# Tuning an antibody Fv against a Wallemia double-psi beta-barrel protein

The target is an RlpA-like double-psi beta-barrel domain-containing protein from Wallemia, or possibly one domain of it.

Target sequence: MFYKSIVVAAIASMVAAAPTQTGAPAAKRSADSYGNQATWYNAETGNRGACGQYLSNDDRFVAVGFGSPIPCGQWMGFNVNGVTSYGYVADKCAACANNHYDMSEALFTDLGSMPQGVLNDVWAWQLD

Starting Fv: VH: QVQLQESGPGLVKPSQTLSLTCSFSGFSSSSNSYSDGWIRQPSGKGLEWLAYIEPDGDTDYNPSLKSRLTISKDTSKNQVSLKITSVTAADTAVYFCARGTTTGLHYWGQGTLVTVSS VL: DIQMTQSTSSLSASVGDRVTITCRASQRIDRYLAWYQQKPGKAVKLLIYYTLVLASGVPSRFSGSGSGTDYTLTISSLQQEDFATYFCQQTYDTHITFGQGTKLEIK

Folding the sequences together gives this model.
């Protein structure tokens, strides 16, 4: 039942396989963008996120701006200073421009430290 | 340090109801962010999912066992419980509780052995 | 229900070897697959989810790959502490199912 609220099974049926995250060539990707900004937030509000699921800070996901064309459930890759990690769109962020990704604590800490607060020069893409 | 601890009877007679409790401690985040469930493993065999309960109280059960299973939670005690009715020797297993999200079962207890024998 | 098959029940290897464990789903699961490590007397540990994402604290020698119905877990340089049983789980369907497990024995 982990998937019932986000309808992840239906969205996932359109995603092509990706190779491994460690040291491997980038998974098949699209919509690369550069110079993005990442922040982090506490997603454990007791309420469902904007994409319909309860969110834990242990998972890897992002909130995107309301103007972002990136749909709920879309898996994304992020690279900061040569370090790559992955997360899916699970929430919306009213203060975010389209080049701003508000990350779960787990995803942000893969790419930097929480005291930094903001990561710049984030390379982002969508997994196929 | 987070901890999940199963508590159960150890020995149960056939036809009785098996009751298990999982106690959660050490989580810094709201318990309303996780789904909690039960998995069992008979000796030398694979893992079999039994049930889980979502933050809003919604439940789901393994279809082959659903008529015998009840999962519930007590948020004031940080506990999740499982009952299995009408047990037989086939219910002898190590029982694990686990806490997870849509991506997987992030935290597991160490398991508790339940033996069904006369 | 989605059946998960690990065709190899036991695998022997030496420290330093590259080890690959396979898992097959009875239908497409679109990378919604997790890997778990089970050691005797210890809590089960989540290694990988969404086929390719390492869980927190998991060493980089572990990696996952696959698509459609066919998935693999790879250990690039086997260590002594990697002796364990490995299970796959589909996370595609709400009715959770696991593979039967692959026991990795170190020579």
């Amino acid at each position: 039942m982990f998937y019932k609220s986000i309808v992840v099974a239906a969205i996932a049926s359109m995603v092509a396989a990706a190779p491994t995250q460690t040291g491997a060539p980038a998974a098949k990707r699209s919509a690369d963008s550069y110079g993005n900004q990442a922040t982090w937030y506490n997603a454990e509000t007791g309420n469902r996120g904007a994409c319909g699921q309860y969110l834990s800070n242990d998972d890897r996901f992002v909130a995107v701006g309301f103007g972002s064309p990136i749909p709920c459930g879309q898996w994304m890759g992020f690279n900061v200073n040569g370090v790559t990690s992955y997360g899916y769109v699970a929430d919306k962020c009213a203060a975010c421009a389209n080049n701003h990704y508000d990350m779960s604590e787990a995803l942000f800490t893969d790419l930097g430290s929480m005291p930094q607060g903001v990561l710049n020069d984030v390379w982002a893409w969508q997994l196929d | 340090q987070v901890q999940l601890q199963e508590s159960g009877p150890g020995l149960v007679k056939p036809s009785q109801t098996l009751s298990l409790t999982c106690s959660f401690s050490g989580f810094s985040s709201s318990s309303n962010s996780y789904s909690d469930g039960w998995i069992r493993q008979p000796s030398g065999k694979g893992l079999e999912w039994l049930a889980y309960i979502e933050p809003d109280g919604d439940t789901d059960y393994n279809p082959s066992l659903k008529s015998r299973l009840t999962i519930s939670k007590d948020t004031s005690k940080n506990q999740v419980s499982l009952k299995i009715t009408s047990v037989t020797a086939a219910d002898t297993a190590v029982y694990f509780c686990a806490r997870g999200t849509t991506t997987g079962l992030h935290y597991w207890g160490q398991g508790t052995l339940v033996t069904v024998s006369s | 229900d989605i059946q998960m098959t690990q065709s190899t029940s036991s695998l022997s290897a030496s420290v330093g070897d590259r080890v690959t464990i396979t898992c097959r789903a009875s239908q497409r699961i679109d990378r919604y697959l997790a890997w778990y490590q089970q050691k005797p007397g210890k809590a089960v540990k989540l290694l990988i989810y969404y086929t390719l994402v390492l869980a927190s604290g998991v060493p980089s020698r572990f990696s996952g790959s696959g698509s459609g119905t066919d998935y693999t877990l790879t250990i690039s340089s086997l260590q002594q502490e990697d002796f364990a049983t490995y299970f796959c789980q589909q996370t595609y369907d709400t009715h959770i199912t696991f593979g039967q497990g692959t026991k990795l024995e170190i020579k």

The site has a polar loop face, with target E44, R48, Y54, S56, D58, D59 and R60, and an aromatic strand face, with target W75, Y86 and Y88. At the start, the heavy chain grips the loops, while the light chain, chiefly through CDR-L2, lies against the strands and reaches target R60. Numbering is sequential along each chain and follows no antibody scheme.

All structures here are modeled, and the effects on binding are estimates that no experiment has tested. Each variant is built on the running best and compared with it.

## CDR-H2 and the CDR-L2 region

Heavy P55Y + D56N reduces predicted binding. In the starting CDR-H2, both residues rest against target Y54, and the aspartate forms a salt bridge with target R48. Neither replacement holds a contact, and the pose shifts. Losing the charge opposite the arginine is a likely cost, though removing the proline may also loosen the turn.

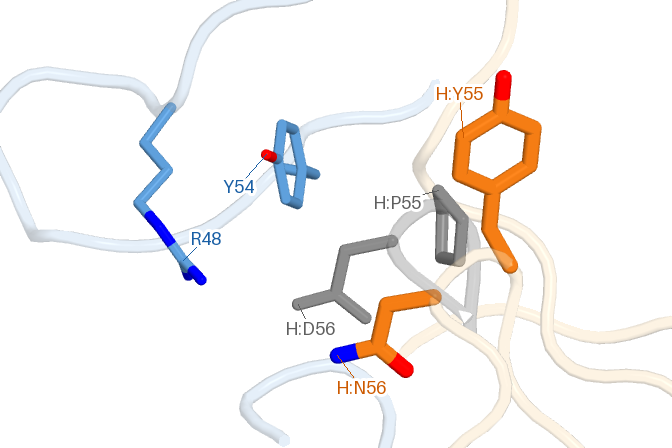
Heavy P55Y + D56N beside target R48 and Y54, with old side chains gray, new ones orange and target residues blue. In every panel, a dashed line is a polar contact in that particular model; a bond that most other predictions lack is treated as absent in the text.

Heavy S35Y + light R28T + light Y50L is predicted to be very harmful. Of the original residues, only light Y50 in CDR-L2 has a steady partner, target W75. Leucine may be a poor substitute for a flat ring against tryptophan, but the variant has no reliable pose in which to check this.

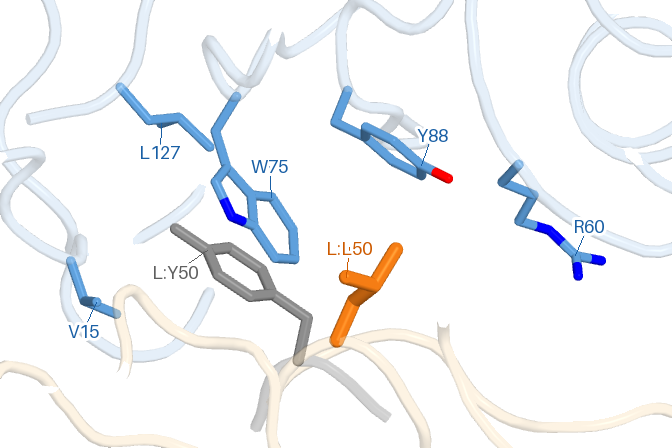
Light Y50L with target R60, W75, Y88 and L127.

Predicted binding also falls sharply with heavy Y52V + light Y49W + light Y50L. The ring against target W75 goes again, along with framework residue light Y49, which hydrogen-bonds to target R60. Heavy Y52 has no stable contact to lose. The pose is again uncertain, and suspicion falls on the shared light Y50L.

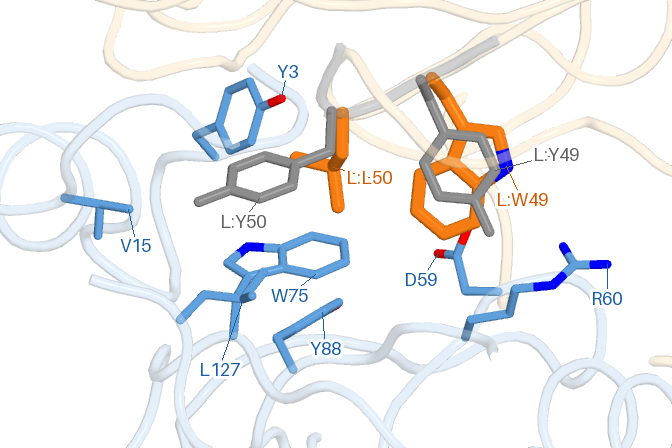
Light Y49W + Y50L laid onto the earlier pose, near target D59, R60 and W75.

With heavy Y52K + light Y49R + light L54D, predicted binding is reduced. The arginine makes a salt bridge to target D59, but the pose moves and heavy T103 and H106 lose their hydrogen bonds to that carboxylate. The new charge pair seems to displace a more useful CDR-H3 network.

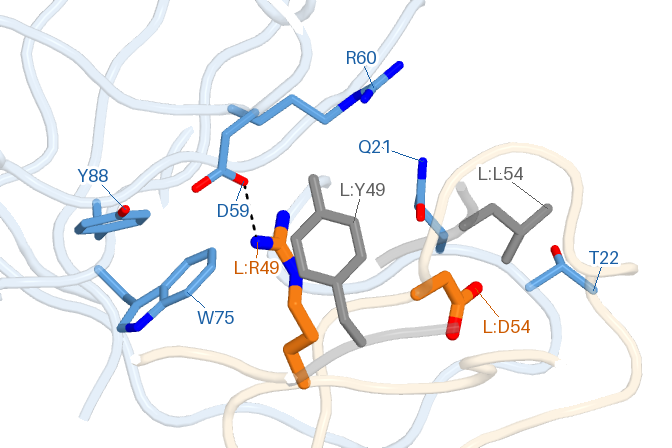
Light Y49R + L54D among target Q21, D59, R60 and W75.

Heavy S35M + light Y49H is also predicted to be harmful. The methionine in CDR-H1 finds target F2, while the histidine only grazes target D59, R60 and W75. In the shifted pose, heavy S33 loses its hydrogen bond to the target L55 backbone and heavy H106 its bond to target D59, which probably outweighs the added packing.

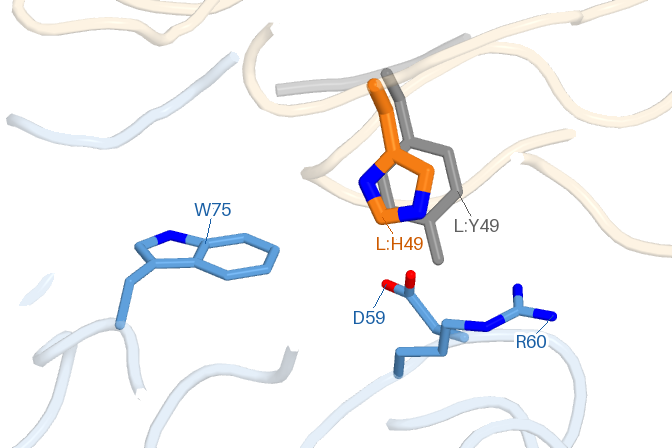
Light Y49H beside target D59, R60 and W75.

## CDR-H3 and CDR-L2 on the strand face

Heavy T102L + light R31V greatly reduces predicted binding. Heavy T102 in CDR-H3 only brushes target Q53 and Y88, as light R31 in CDR-L1 does target L127 and D128. The variant cannot be placed with confidence, and such marginal contacts do not explain the loss.

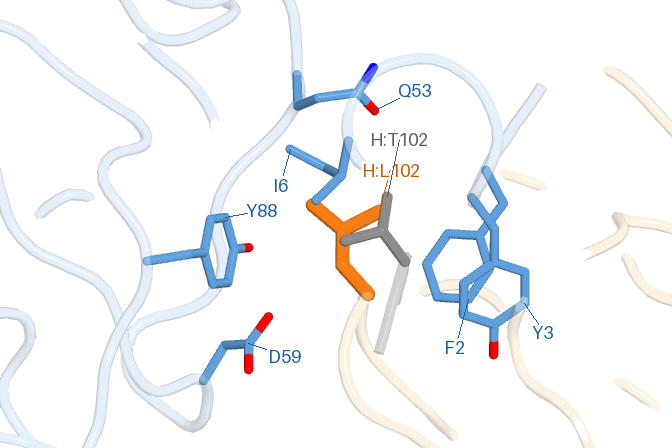
Heavy T102L with target Q53, D59 and Y88.

Heavy N32R + light L52F improves predicted binding and becomes the running best. The phenylalanine keeps leucine's contact with target Y86 and extends to target P25. As the pose adjusts, light V53 meets target W75 and the light L54 backbone bonds to target R60, though light Y32 loses its bond to target W75. The arginine stays peripheral, so the larger hydrophobic surface is the likelier contributor, although the substitutions are not tested apart.

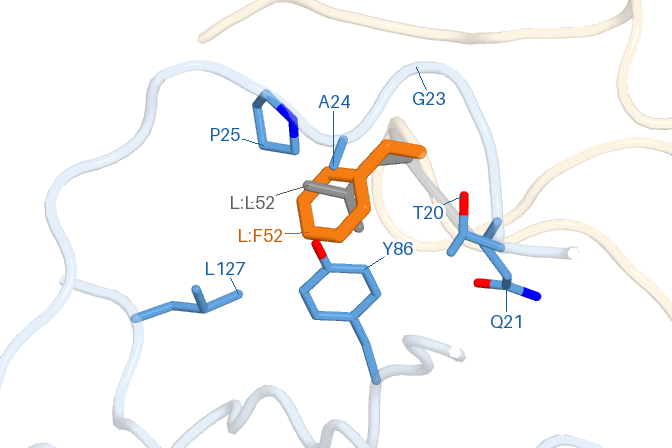
Light L52F among target A24, P25, Y86 and L127.

## CDR-H2 and the loop around target R48

Heavy E54Y + light L54Y is predicted to be harmful. In the running best, heavy E54 forms a salt bridge with target R48, and tyrosine offers no steady contact in its place. Light position 54 keeps its backbone hydrogen bond to target R60 but loses the one to target Q21. Again the target arginine appears to want an acidic partner.

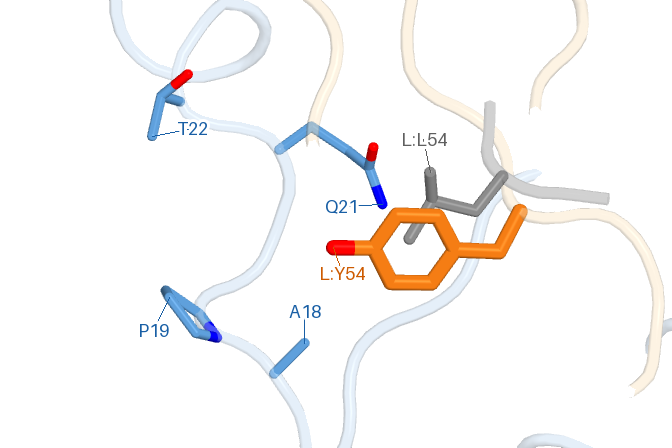
Light L54Y near target A18, P19, Q21 and T22.

Predicted binding drops with heavy S31H + heavy D56Y + light L54H. The tyrosine lies against target G46 and Y54 but cannot replace the salt bridge to target R48. Light position 54 also loses its backbone bonds, and light F52 leaves target P25. New contacts near the target's N-terminus apparently do not compensate.

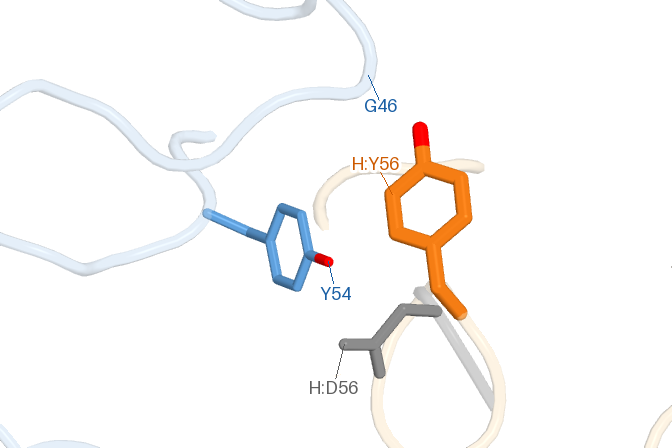
Heavy D56Y by target G46 and Y54, with the old binder laid onto the new pose.

A large reduction in predicted binding follows heavy P55Y + T102H. The histidine looks well placed, hydrogen-bonding to target Q53 and Y88. However, the proline's contact with target Y54 disappears, as does the salt bridge from heavy E54 to target R48. Both variants carrying heavy P55Y disrupt this patch, suggesting that the proline helps position its acidic neighbors.

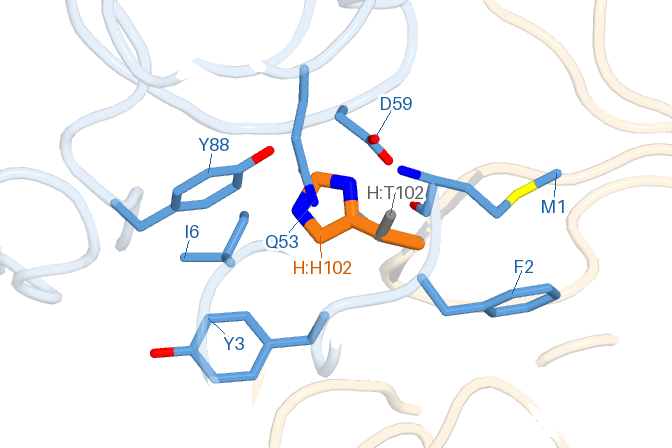
Heavy T102H near target Q53, D59 and Y88, with the old binder laid onto the new pose.

## Around target D58, R60 and W75

Heavy Y107K + light F52L + light S56D is predicted to be strongly harmful. Heavy Y107 both hydrogen-bonds to and leans on target D58, whereas lysine, despite its complementary charge, finds no partner. Leucine gives up the contacts with target P25 and Y86. The new aspartate pairs with target R60 but sits close to target D58, where repulsion may offset that gain.

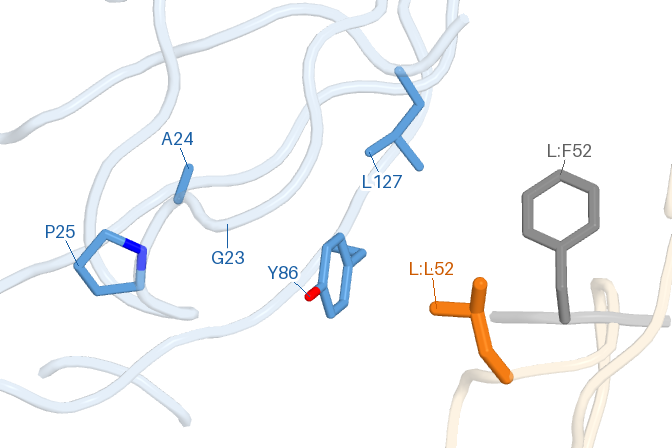
Light F52L with target A24, P25, Y86 and L127.

Predicted binding is likewise much reduced by heavy Y34T + heavy Y107T + light R31L. Both tyrosines hydrogen-bond to target D58. Threonine retains a hydroxyl but is presumably too short to deliver it, and only the packing of heavy position 34 against target S56 survives at these positions. Heavy H106 also releases target D58 and D59.

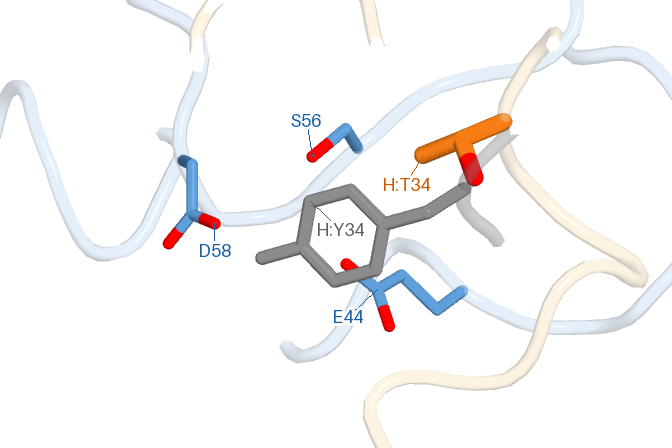
Heavy Y34T beside target E44, S56 and D58.

Light Y50I + S56N cuts predicted binding severely. It replaces the ring against target W75 and the serine bonded to target R60, and no dependable pose emerges. Every variant with an aliphatic residue at light position 50 behaves this way, which argues for the tyrosine, although each carries other substitutions.

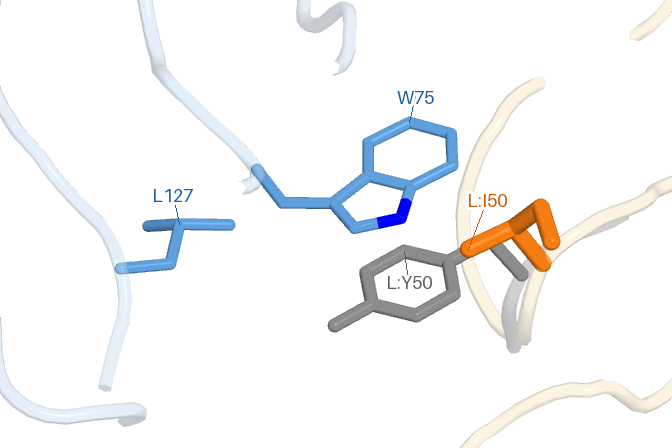
Light Y50I laid onto the earlier pose, beside target W75 and L127.

## CDR-H3 and the surrounding positions

Heavy G100K + heavy T102F + light I96P is predicted to be helpful, and all three are carried forward. Where threonine only skims target Q53 and Y88, phenylalanine settles against both, and light Y32 regains its hydrogen bond to target W75. The ring plausibly fills spare room without moving the Fv. The lysine and proline make no steady target contact but could help by shaping their loops.

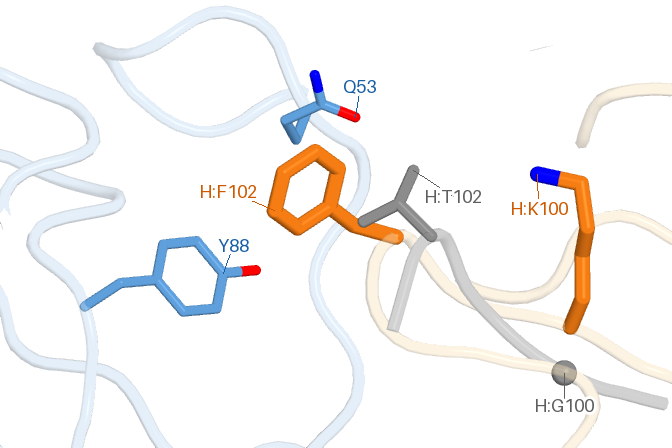
Heavy G100K + T102F with target Q53 and Y88.

Predicted binding improves with heavy L105I + light Y49V, giving a new running best. Valine surrenders the tyrosine's contacts with target R60 and W75, and the light L54 backbone also lets go of target R60. In exchange, light F52 reaches target L127 and light V53 meets target Y86. A small residue here may let CDR-L2 seat in a way that tryptophan, arginine and histidine do not. Heavy I105 has no stable target contact but may contribute indirectly.

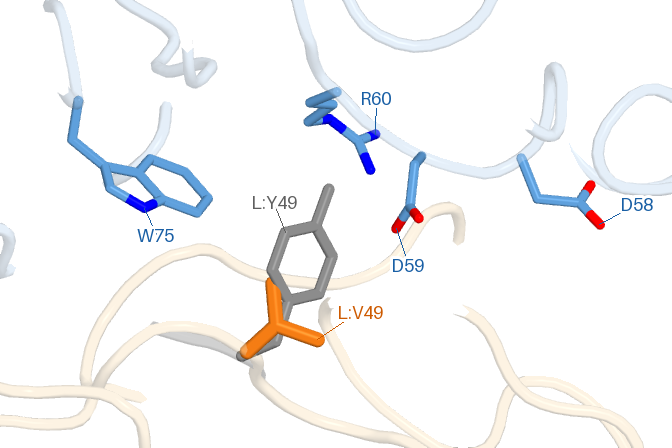
Light Y49V near target D58, D59, R60 and W75.

Heavy S29G + light T51S + light P96V leaves predicted binding essentially unchanged, so the running best stays. None of the replaced residues holds the target steadily, and the glycine merely grazes target E44. A restored backbone bond from light L54 to target R60 may balance the lost packing of heavy T103 against target W75.

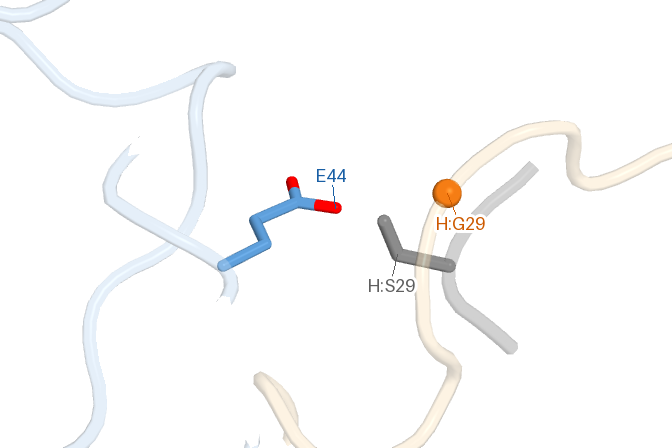
Heavy S29G beside target E44.

Heavy F102L + light A55Y is predicted to be harmful. Leucine still contacts target Q53 and Y88, and the tyrosine only brushes target D58 and R60. Yet the pose shifts: heavy H106 loses its hydrogen bond to target D59, and both it and heavy Y107 stop packing against target D58. Either the missing ring or the added bulk near this loop could be responsible.

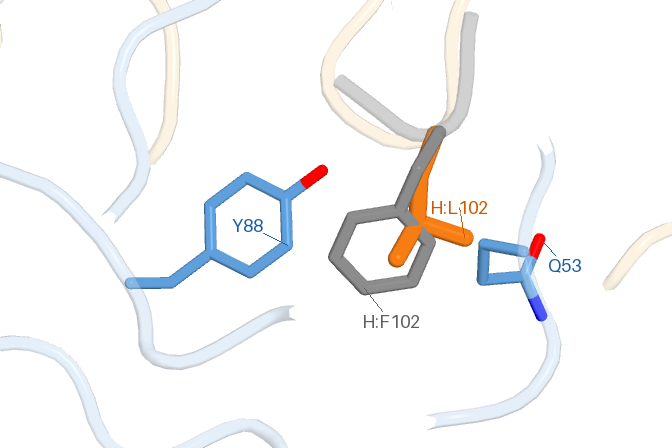
Heavy F102L with target Q53 and Y88.

## The whole interface

The best design overall carries heavy N32R + G100K + T102F + L105I and light Y49V + L52F + I96P. Its predicted binding is greatly improved over the start, and its interface is modeled with confidence.

Final Fv: VH: QVQLQESGPGLVKPSQTLSLTCSFSGFSSSSRSYSDGWIRQPSGKGLEWLAYIEPDGDTDYNPSLKSRLTISKDTSKNQVSLKITSVTAADTAVYFCARKTFTGIHYWGQGTLVTVSS VL: DIQMTQSTSSLSASVGDRVTITCRASQRIDRYLAWYQQKPGKAVKLLIVYTFVLASGVPSRFSGSGSGTDYTLTISSLQQEDFATYFCQQTYDTHPTFGQGTKLEIK

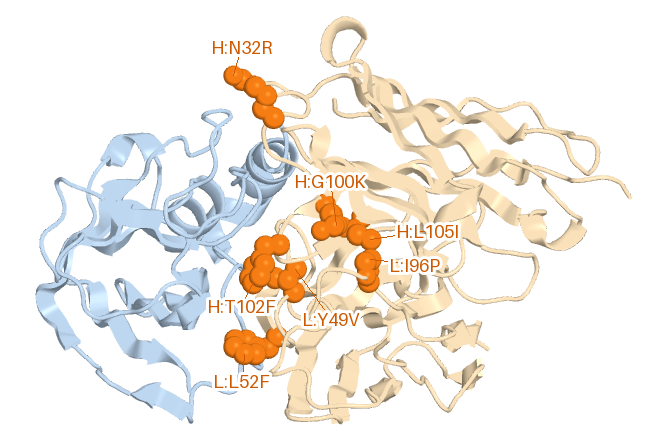
The final complex, with the target pale blue, the binder pale orange and side chains that differ from the start as orange spheres.

On the loop face, the predictions favor keeping the polar contacts already in place. Target R48 wants acids at heavy 54 and 56, with heavy P55 between them resting on target Y54. Target D58 wants the long reach of heavy Y34 and Y107, and target D59 the hydrogen bonds of heavy T101, T103 and H106. A small, neutral hydroxyl at light S56 suits target R60.

On the strand face, they favor aromatic rings: light Y50 against target W75, light F52 among target P25, Y86 and L127, and heavy F102 against target Q53 and Y88, with a compact valine at light 49.

Because the substitutions come in groups, these preferences are inferences. The predictions argue against aliphatic residues at light 50, removing the CDR-H2 acids or proline, shortening the tyrosines that reach target D58, and adding charges that disturb the network around target D58 and D59, even when they form a new salt bridge.